A binder for this site on the Enterobacteriaceae CDP-diacylglycerol pyrophosphatase must contend with acidic and hydrophobic side chains lying close together, on strands bordered by loops and helical segments. Covering the nonpolar surface releases water, but burying a neighboring carboxylate is costly unless it finds a new polar partner. The binders compared here are nanobody variants. Their structures and binding outcomes are all predicted by computer, with nothing measured at the bench.

Target sequence: MVRHRKKYLGLFFAVLVVAGAAGGWYWHEREWKAGALWRIVSEKCVPGEQKNHNPAPCKEVNLQQGYVLLKDLNGPLQFLLMPVERITGIESPELLSPTTPNFFWDAWHERGVMAEKRGAPVPDTAISLAINSPTGRTQNQLHIHISCLRNDIRQTIDKFQYAVGAQWQPFPDNLAGEEWLARTLTPEELKNQSLFINFAQQVGGAAKQMGHFSLALVALKSGKLLALATERDLLHGNPASAEVLQDHTCAILTTPETQKP

Starting nanobody: DVQLVESGGGLVQPGGSLRLSCAASGRALSDFTMGWFRQAPGKEREFIGAISDDGGSLYYALSEKGRFTISRDNSKNTLYLQMNSLRPEDTAVYYCAAKEGISILRRGYKYWGQGTLVTVSS

Computed backbone of the complex, before any changes:
């Protein structure tokens, strides 16, 4: 009787220990996988550049501007712009400091790597920059996706671009089935102020809720830029992923009309 | 949770004006982005506009520009819709709604009032 109770009590305790160990292992593996981009930046790209002037596996390490550029494995022309510092994402309060590098400008400035990789021109109107929210990403090192815009998104933007002014306002139609805030700006405006700071200052409540948003940037035919923001809406299945506007296969580049000046 | 009750609906002649109120209870209105919607018989619910929790962002659907004014008084826990130059096509049940997100967009409204009927007689 006592031996049978101790046997079942020991089995119950062993089950709790195994369940706890499994939960701990699962959490550790998820955190490890989410740190892969940070380890590439901090353990390979930056040290390699500092020691040997060899940024590999990164395409570039720019220590003065505080960023690296990495060719992503997904798609022929996708690159990631990432800080040299550890910044987890759009939710990071460092992005709202005026001393933090202007990463959206850096990504826009570096967009020429797509044409270099392609061996042929990539028009600005075929390019999209995107940063996902915490719920729309798998990596916890800030990364701006430099890649091709979806062709259907290009067509919708062209249809409504003149309805969007210089102040953040609803875009007139859905993009990728979601609602977006939008504004136009010049490349000079993008250079002179971080899009993160502008968004936080100009959209009421955004400064305290940056992690609920995803941002994108596209070019307009006029030479202006269109900035886009979507708010997380889990009730309607929107994790706030601006990457949904991108096509990493770059199908837009096989359309002759989008390649002409 | 927040409870919303619209009031101020009724019968109005064309060209008239009406002010709708949306009283909030249970939680502070200042916690929410607020929207106004309407639904005419046999039609889908239509977004009128939205106002941010601090009033700093304000948006009107293009068709309502210039005739309708959304305002909030957080000290009275009340949202308002001022409707001017009313037309028979403005006849609808009018709803206020609240969401915890900050965007002045038409989606994500979680809490809804029961509605108030506005009839614009020809």
């Amino acid at each position: 009787m006592v031996r049978h109770r101790k046997k079942y009590l020991g089995l119950f305790f062993a089950v709790l220990v195994v369940a706890g160990a499994a939960g701990g292992w699962y959490w550790h593996e998820r955190e490890w996988k989410a740190g892969a981009l940070w380890r590439i930046v901090s353990e390979k790209c930056v040290p390699g550049e500092q020691k040997n002037h060899n940024p590999a596996p990164c395409k570039e390490v720019n220590l003065q501007q505080g960023y690296v550029l990495l060719k992503d494995l997904n798609g022929p022309l996708q690159f990631l712009l990432m800080p040299v510092e550890r910044i987890t994402g759009i939710e990071s309060p460092e992005l709202l400091s005026p001393t933090t590098p202007n990463f959206f400008w850096d990504a826009w400035h570096e967009r020429g790597v797509m044409a270099e990789k392609r061996g042929a021109p990539v028009p600005d109107t075929a390019i999209s920059l995107a940063i996902n929210s915490p719920t729309g990403r798998t990596q916890n090192q800030l990364h701006i996706h430099i890649s091709c815009l979806r062709n259907d998104i290009r067509q919708t933007i062209d249809k409504f671009q003149y309805a969007v002014g210089a102040q953040w306002q609803p875009f007139p139609d859905n993009l990728a089935g979601e609602e977006w805030l939008a504004r136009t700006l010049t490349p000079e405006e993008l250079k002179n102020q971080s899009l993160f700071i502008n968004f936080a200052q100009q959209v009421g409540g955004a400064a305290k809720q940056m992690g609920h948003f995803s941002l994108a940037l596209v070019a307009l035919k006029s030479g202006k830029l269109l900035a886009l923001a979507t708010e997380r809406d889990l009730l309607h299945g929107n994790p706030a992923s601006a990457e949904v506007l991108q096509d990493h296969t770059c199908a837009i580049l096989t359309t002759p009309e989008t390649q002409k000046p | 949770d927040v409870q919303l009750v619209e009031s101020g609906g009724g019968l109005v002649q064309p060209g008239g004006s009406l002010r709708l109120s949306c009283a909030a209870s249970g939680r502070a209105l200042s916690d929410f982005t607020m929207g106004w919607f309407r639904q005419a018989p046999g039609k889908e619910r239509e977004f009128i506009g939205a106002i941010s929790d601090d009033g700093g962002s304000l948006y009107y659907a293009l068709s309502e520009k210039g005739r309708f004014t959304i305002s909030r008084d957080n000290s009275k826990n009340t949202l308002y819709l001022q409707m001017n130059s009313l037309r028979p096509e403005d006849t609808a049940v009018y709803y206020c709604a609240a969401k915890e997100g900050i965007s002045i967009l038409r989606r994500g409204y979680k809490y809804w009032g029961q509605g108030t009927l506005v009839t614009v007689s020809s």

Numbering runs sequentially along each chain and follows no antibody scheme. Every swap is in the nanobody, and every residue numbered above 122 belongs to the target. Each candidate is compared with the baseline, the best design up to that point.

In the starting complex, CDR3 supplies most of the interface. I102 lies against target G205, A206 and F213, and both I102 and S103 hydrogen-bond to E231. L105 covers P170, E179 and L181. R106 and R107 make backbone hydrogen bonds to E179 and form salt bridges with E179 and E178, respectively. From CDR2, Y59 rests on P170.

The first candidate combines R106->H with R107->T, and predicted affinity falls. Both arginines that pair with the target's glutamates are gone, and neither threonine nor a mostly neutral histidine replaces their charge. The variant cannot be placed reliably on the target, so its new contacts are unknown.

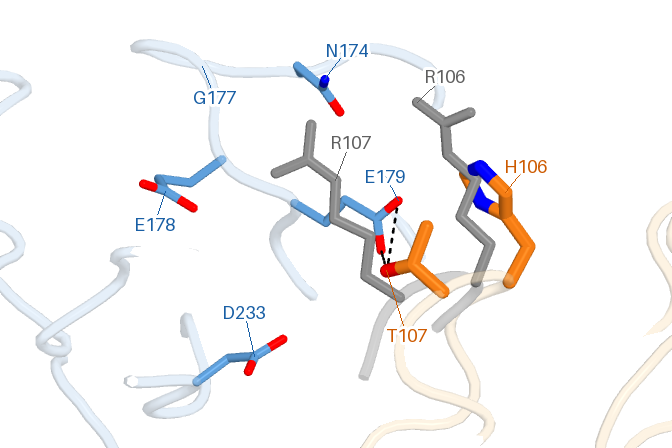
R106->H and R107->T near target N174, E178 and E179, with old side chains in gray, new ones in orange and target residues in blue. These views use one predicted model apiece and draw its polar contacts as dashes; the text goes by what most predictions agree on, which may be fewer bonds.

R106->I with G108->D is also computed to be unfavorable, and its binding geometry is uncertain. Isoleucine cannot keep the salt bridge to E179, while aspartate adds negative charge where glycine grazes target D233. Either change could suit this acidic surface poorly.

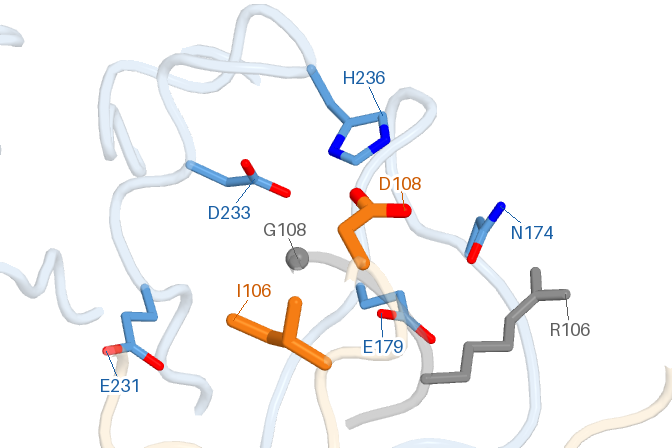
R106->I and G108->D, laid onto the baseline pose, beside target E179, D233 and H236.

The triple swap D53->R, L105->F and K110->D brings a large predicted gain. F105 keeps the leucine's contacts with E179 and L181 and exchanges P170 for W180, while I104 takes up P170 and S103 settles against L181. The broad aromatic ring plausibly seats the loop more snugly. The charge reversals lie at the margin: position 53 shifts from brushing K208 to brushing Q209, and D110 just reaches L235 and H236, where lysine had no lasting partner. The contacts point toward F105, though the three effects are not separated. All three swaps enter the baseline.

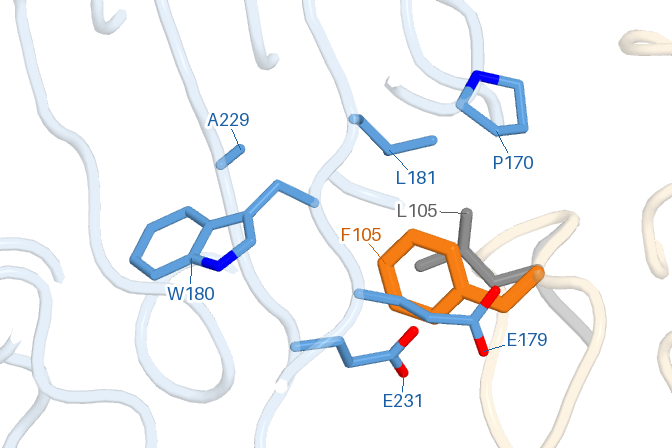
L105->F among target P170, E179, W180 and L181.

With R107->W and D110->E, computed binding goes down sharply. In the new baseline, R107 hydrogen-bonds to N174 and lies along E179, a polar setting that may not accommodate a bulky indole. Glutamate also lengthens the side chain beside L235 and H236. No dependable structure emerges to distinguish these effects.

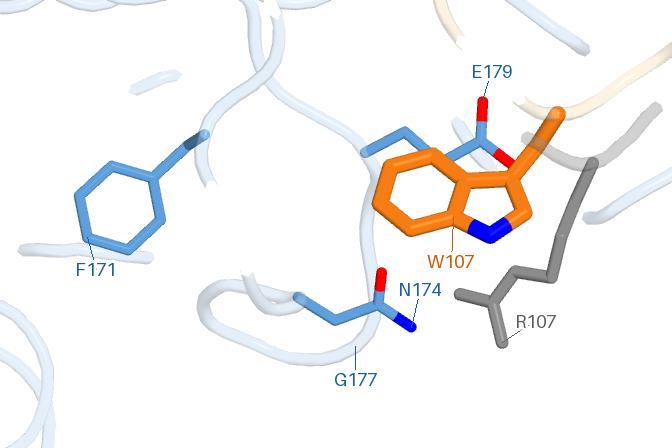
R107->W beside target F171, N174, G177 and E179.

Pairing F105->Y with R107->K is predicted to destabilize the complex. Tyrosine preserves the ring's packing and adds a hydrogen bond to the E231 backbone. Lysine stays against E179 but lacks the arginine's bond to N174. Elsewhere, I104 leaves P170 and R106 loses its salt bridge to E179, so the added hydrogen bond appears too little to offset disturbances along the loop.

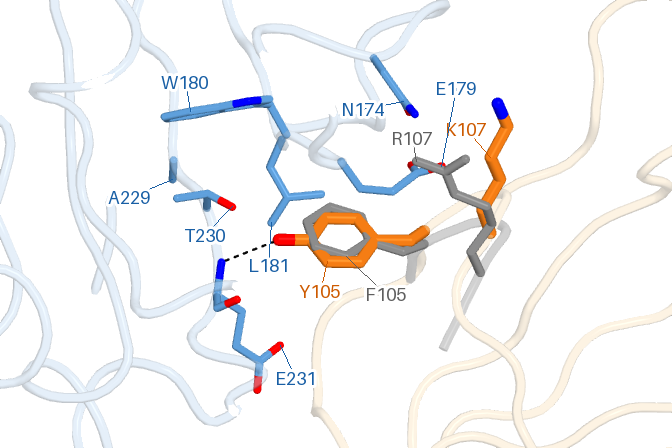
F105->Y and R107->K with target N174, E179, W180, L181 and E231.

A candidate carrying D54->R, I102->L and R107->K shows a large predicted loss, with no well-defined binding mode. D54 only skims G204 in the baseline, whereas I102 fits against G205, A206 and F213. Leucine is similarly hydrophobic but branches differently, which could spoil that fit. The lysine, shared with the preceding candidate, may also contribute.

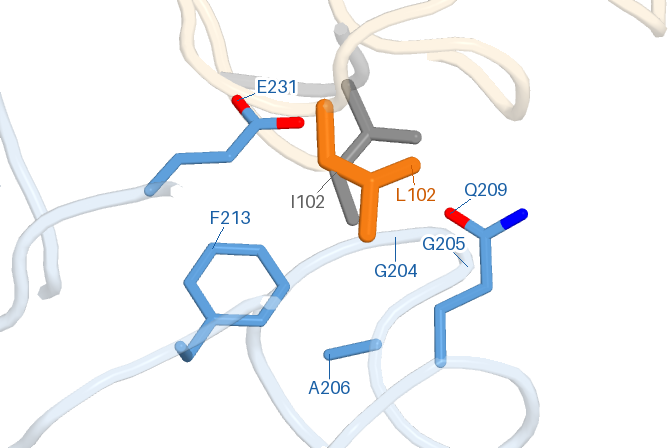
I102->L near target G205, A206, F213 and E231.

Predicted affinity falls steeply for F105->H together with R106->K. Histidine contacts P170, E179 and W180 and hydrogen-bonds to the W180 backbone, but both it and S103 are now off L181. Lysine retains only a glancing contact with E179, where arginine had a salt bridge and a backbone hydrogen bond, plus a bond to the F171 backbone. Positive charge alone thus seems insufficient to reproduce the arginine's network.

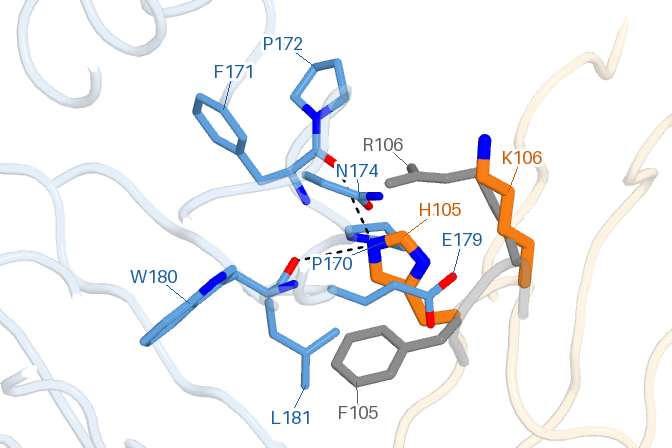
F105->H and R106->K amid target P170, F171, E179, W180 and L181.

S103->M with R106->Y is computed to be strongly unfavorable. Methionine lacks the hydroxyl that serine offers to E231, and tyrosine cannot form an ion pair with E179. The candidate gives up side-chain partners for both glutamates at once, which may be why no convincing complex is modelled.

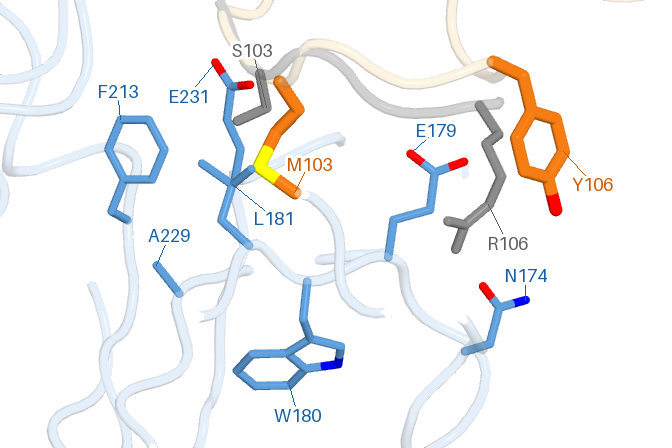
S103->M and R106->Y alongside target E179, L181, F213 and E231.

Introducing F105->W and G108->R also produces a large predicted loss. Tryptophan may be too big for the space phenylalanine occupies against W180 and L181. Arginine might seem suited to nearby D233, but it adds bulk and removes glycine's backbone freedom. Both explanations are tentative, since the variant's placement is unresolved.

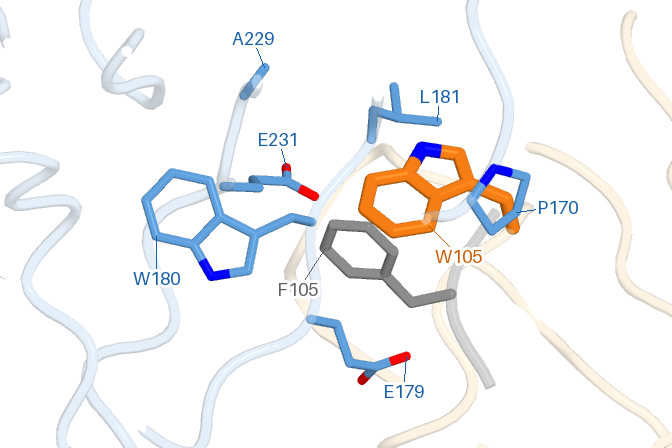
F105->W with target P170, E179, W180 and L181.

For S57->T, S103->D and F105->L, computed binding drops markedly, again without a trustworthy structure. S57 has no persistent target contact to lose. Aspartate at 103 would set a carboxylate against E231 in place of a hydrogen-bond donor, a likely repulsion, and the return to leucine removes the ring that reaches W180.

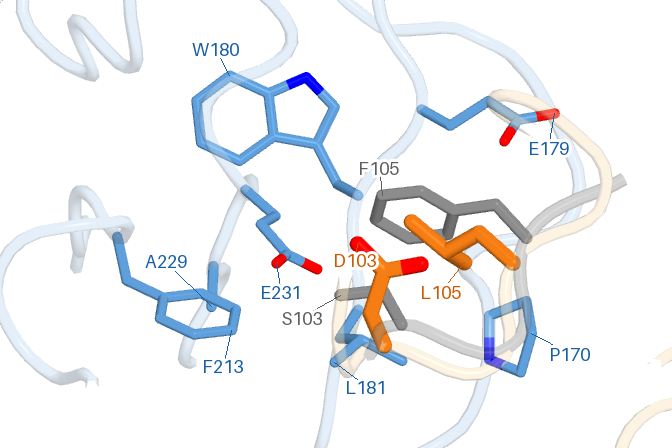
S103->D and F105->L near target W180, L181, F213 and E231.

Together, I102->V, S103->I and G108->R are predicted to destabilize the complex severely. Valine shortens the side chain facing G205, A206 and F213, isoleucine removes the hydroxyl directed at E231, and arginine again replaces the glycine near D233 and H236. The modelled arrangement is too uncertain to show which matters most.

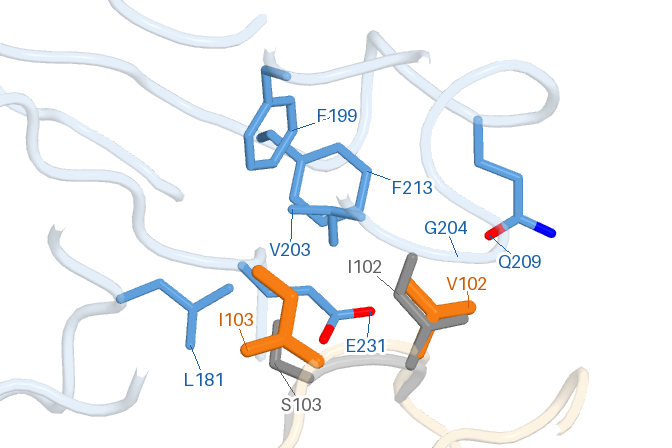
I102->V and S103->I beside target L181, V203, F213 and E231.

Predicted affinity rises with R53->Q and K99->R. Glutamine gives up the faint contact of R53 with Q209. R99 forms a salt bridge with E231, whereas lysine had no stable contact with the target. The reach and forked hydrogen-bonding edge of the guanidinium group offer a reasonable explanation, although R53->Q may share the credit. Both swaps are carried forward.

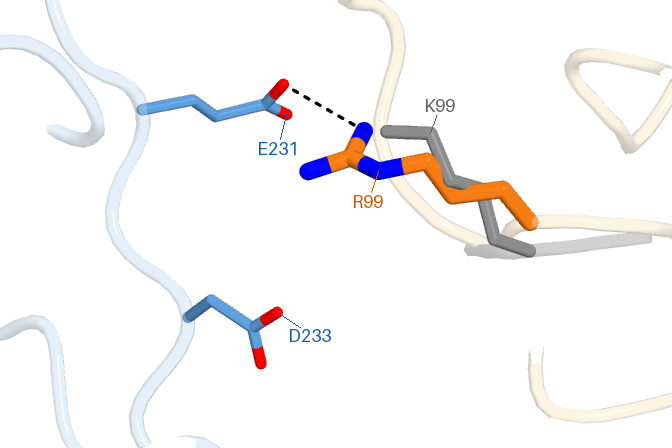
K99->R with target E231 and D233.

The next candidate, L58->T with R107->T, is computed to be favorable and becomes the baseline. Position 58 has no consistent target contact before or after, so contacts cannot explain any part it plays. T107 loses the arginine's hydrogen bond to the G177 backbone, but keeps the backbone bond and packing with E179 and adds a side-chain hydrogen bond to it. A short hydroxyl-bearing residue appears well matched to this spot. The same swap accompanied R106->H in the first candidate, suggesting that the earlier loss came from position 106, although the surrounding sequence differs.

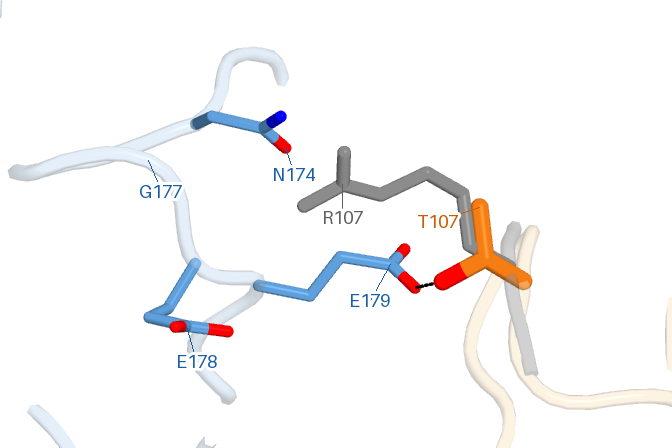
R107->T near target N174, G177, E178 and E179.

A large predicted loss follows from R99->H, F105->V and R106->V. These swaps remove the arginines that bridge to E231 and E179, along with the bonds from R106 to F171 and N174, and shrink the group covering W180 and L181. No reliable orientation is found, plausibly because so many supports disappear together.

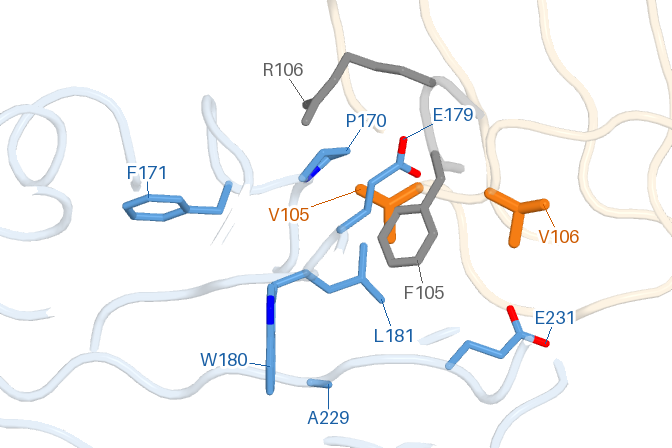
F105->V and R106->V among target F171, E179, W180 and L181.

When G101->S is combined with D110->E, computed binding goes down substantially. Serine, like glycine, makes only light contact with E231. D110 hydrogen-bonds to H236 in the current baseline, but the longer glutamate holds no partner. R99 also loses its salt bridge and R106 its packing against E179. New CDR2 contacts, from S57 to the Q202 backbone and Y59 to Q169, apparently fail to compensate. Even small additions at these positions may shift how CDR3 sits.

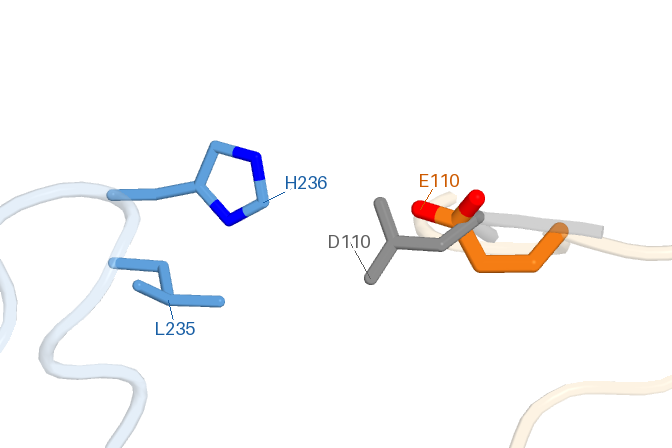
D110->E beside target L235 and H236.

I102->V with S103->I, this time leaving G108 intact, is computed to be highly unfavorable. Both backbone hydrogen bonds to E231 survive. Valine, however, keeps F213 while losing G205 and A206, and isoleucine gains F213 at the expense of the serine's side-chain bond to E231. I104 also slips off P170. Extra nonpolar contact at 103 seems a poor exchange for the original shape and hydrogen bonding of this pair.

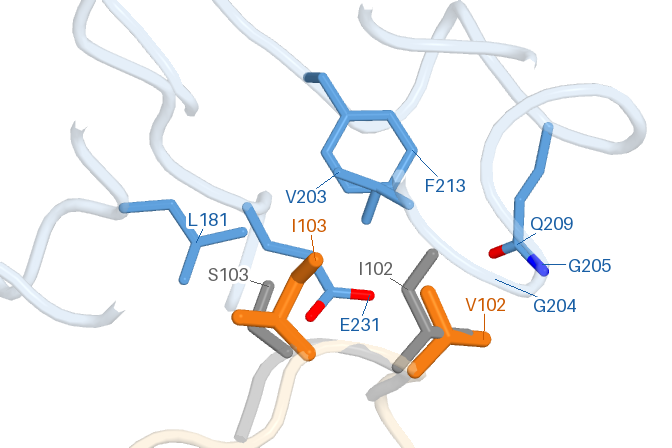
I102->V and S103->I with target L181, G205, F213 and E231.

The best design overall is therefore the candidate that adds L58->T and R107->T. Relative to the start it carries D53->Q, L58->T, K99->R, L105->F, R107->T and K110->D. Its predicted binding is far stronger, and its interface is modelled with confidence.

Final nanobody: DVQLVESGGGLVQPGGSLRLSCAASGRALSDFTMGWFRQAPGKEREFIGAISQDGGSTYYALSEKGRFTISRDNSKNTLYLQMNSLRPEDTAVYYCAAREGISIFRTGYDYWGQGTLVTVSS

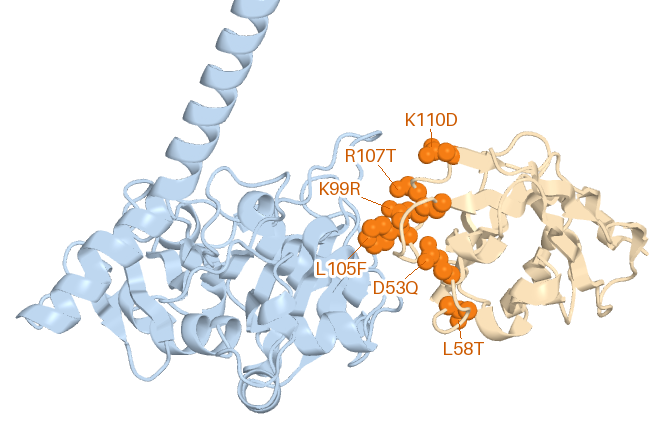
The final complex, with the target in pale blue, the nanobody in pale orange and side chains that differ from the start as orange spheres.

For this target, the predictions favor a CDR3 that satisfies E179 and E231 through both backbone and side chains while covering the nonpolar surface around them. Near E231, that means arginine at 99, isoleucine at 102 against G205, A206 and F213, and a small hydrogen-bond donor, serine, at 103. Near E179, it means phenylalanine at 105 over W180 and L181, arginine at 106, and a polar partner such as threonine at 107. Y59 and I104 cover P170, and a short aspartate at 110 meets H236.

Because every candidate changes several residues, the individual preferences remain inferences. The predictions argue against replacing R106, putting bulky or acidic groups at 103, using smaller, larger or more polar residues than phenylalanine at 105, and filling in the glycines at 101 and 108. Even conservative swaps, such as I102->V, R106->K and D110->E, appear in candidates with large predicted losses, suggesting that side-chain length and shape matter here alongside charge and hydrophobicity.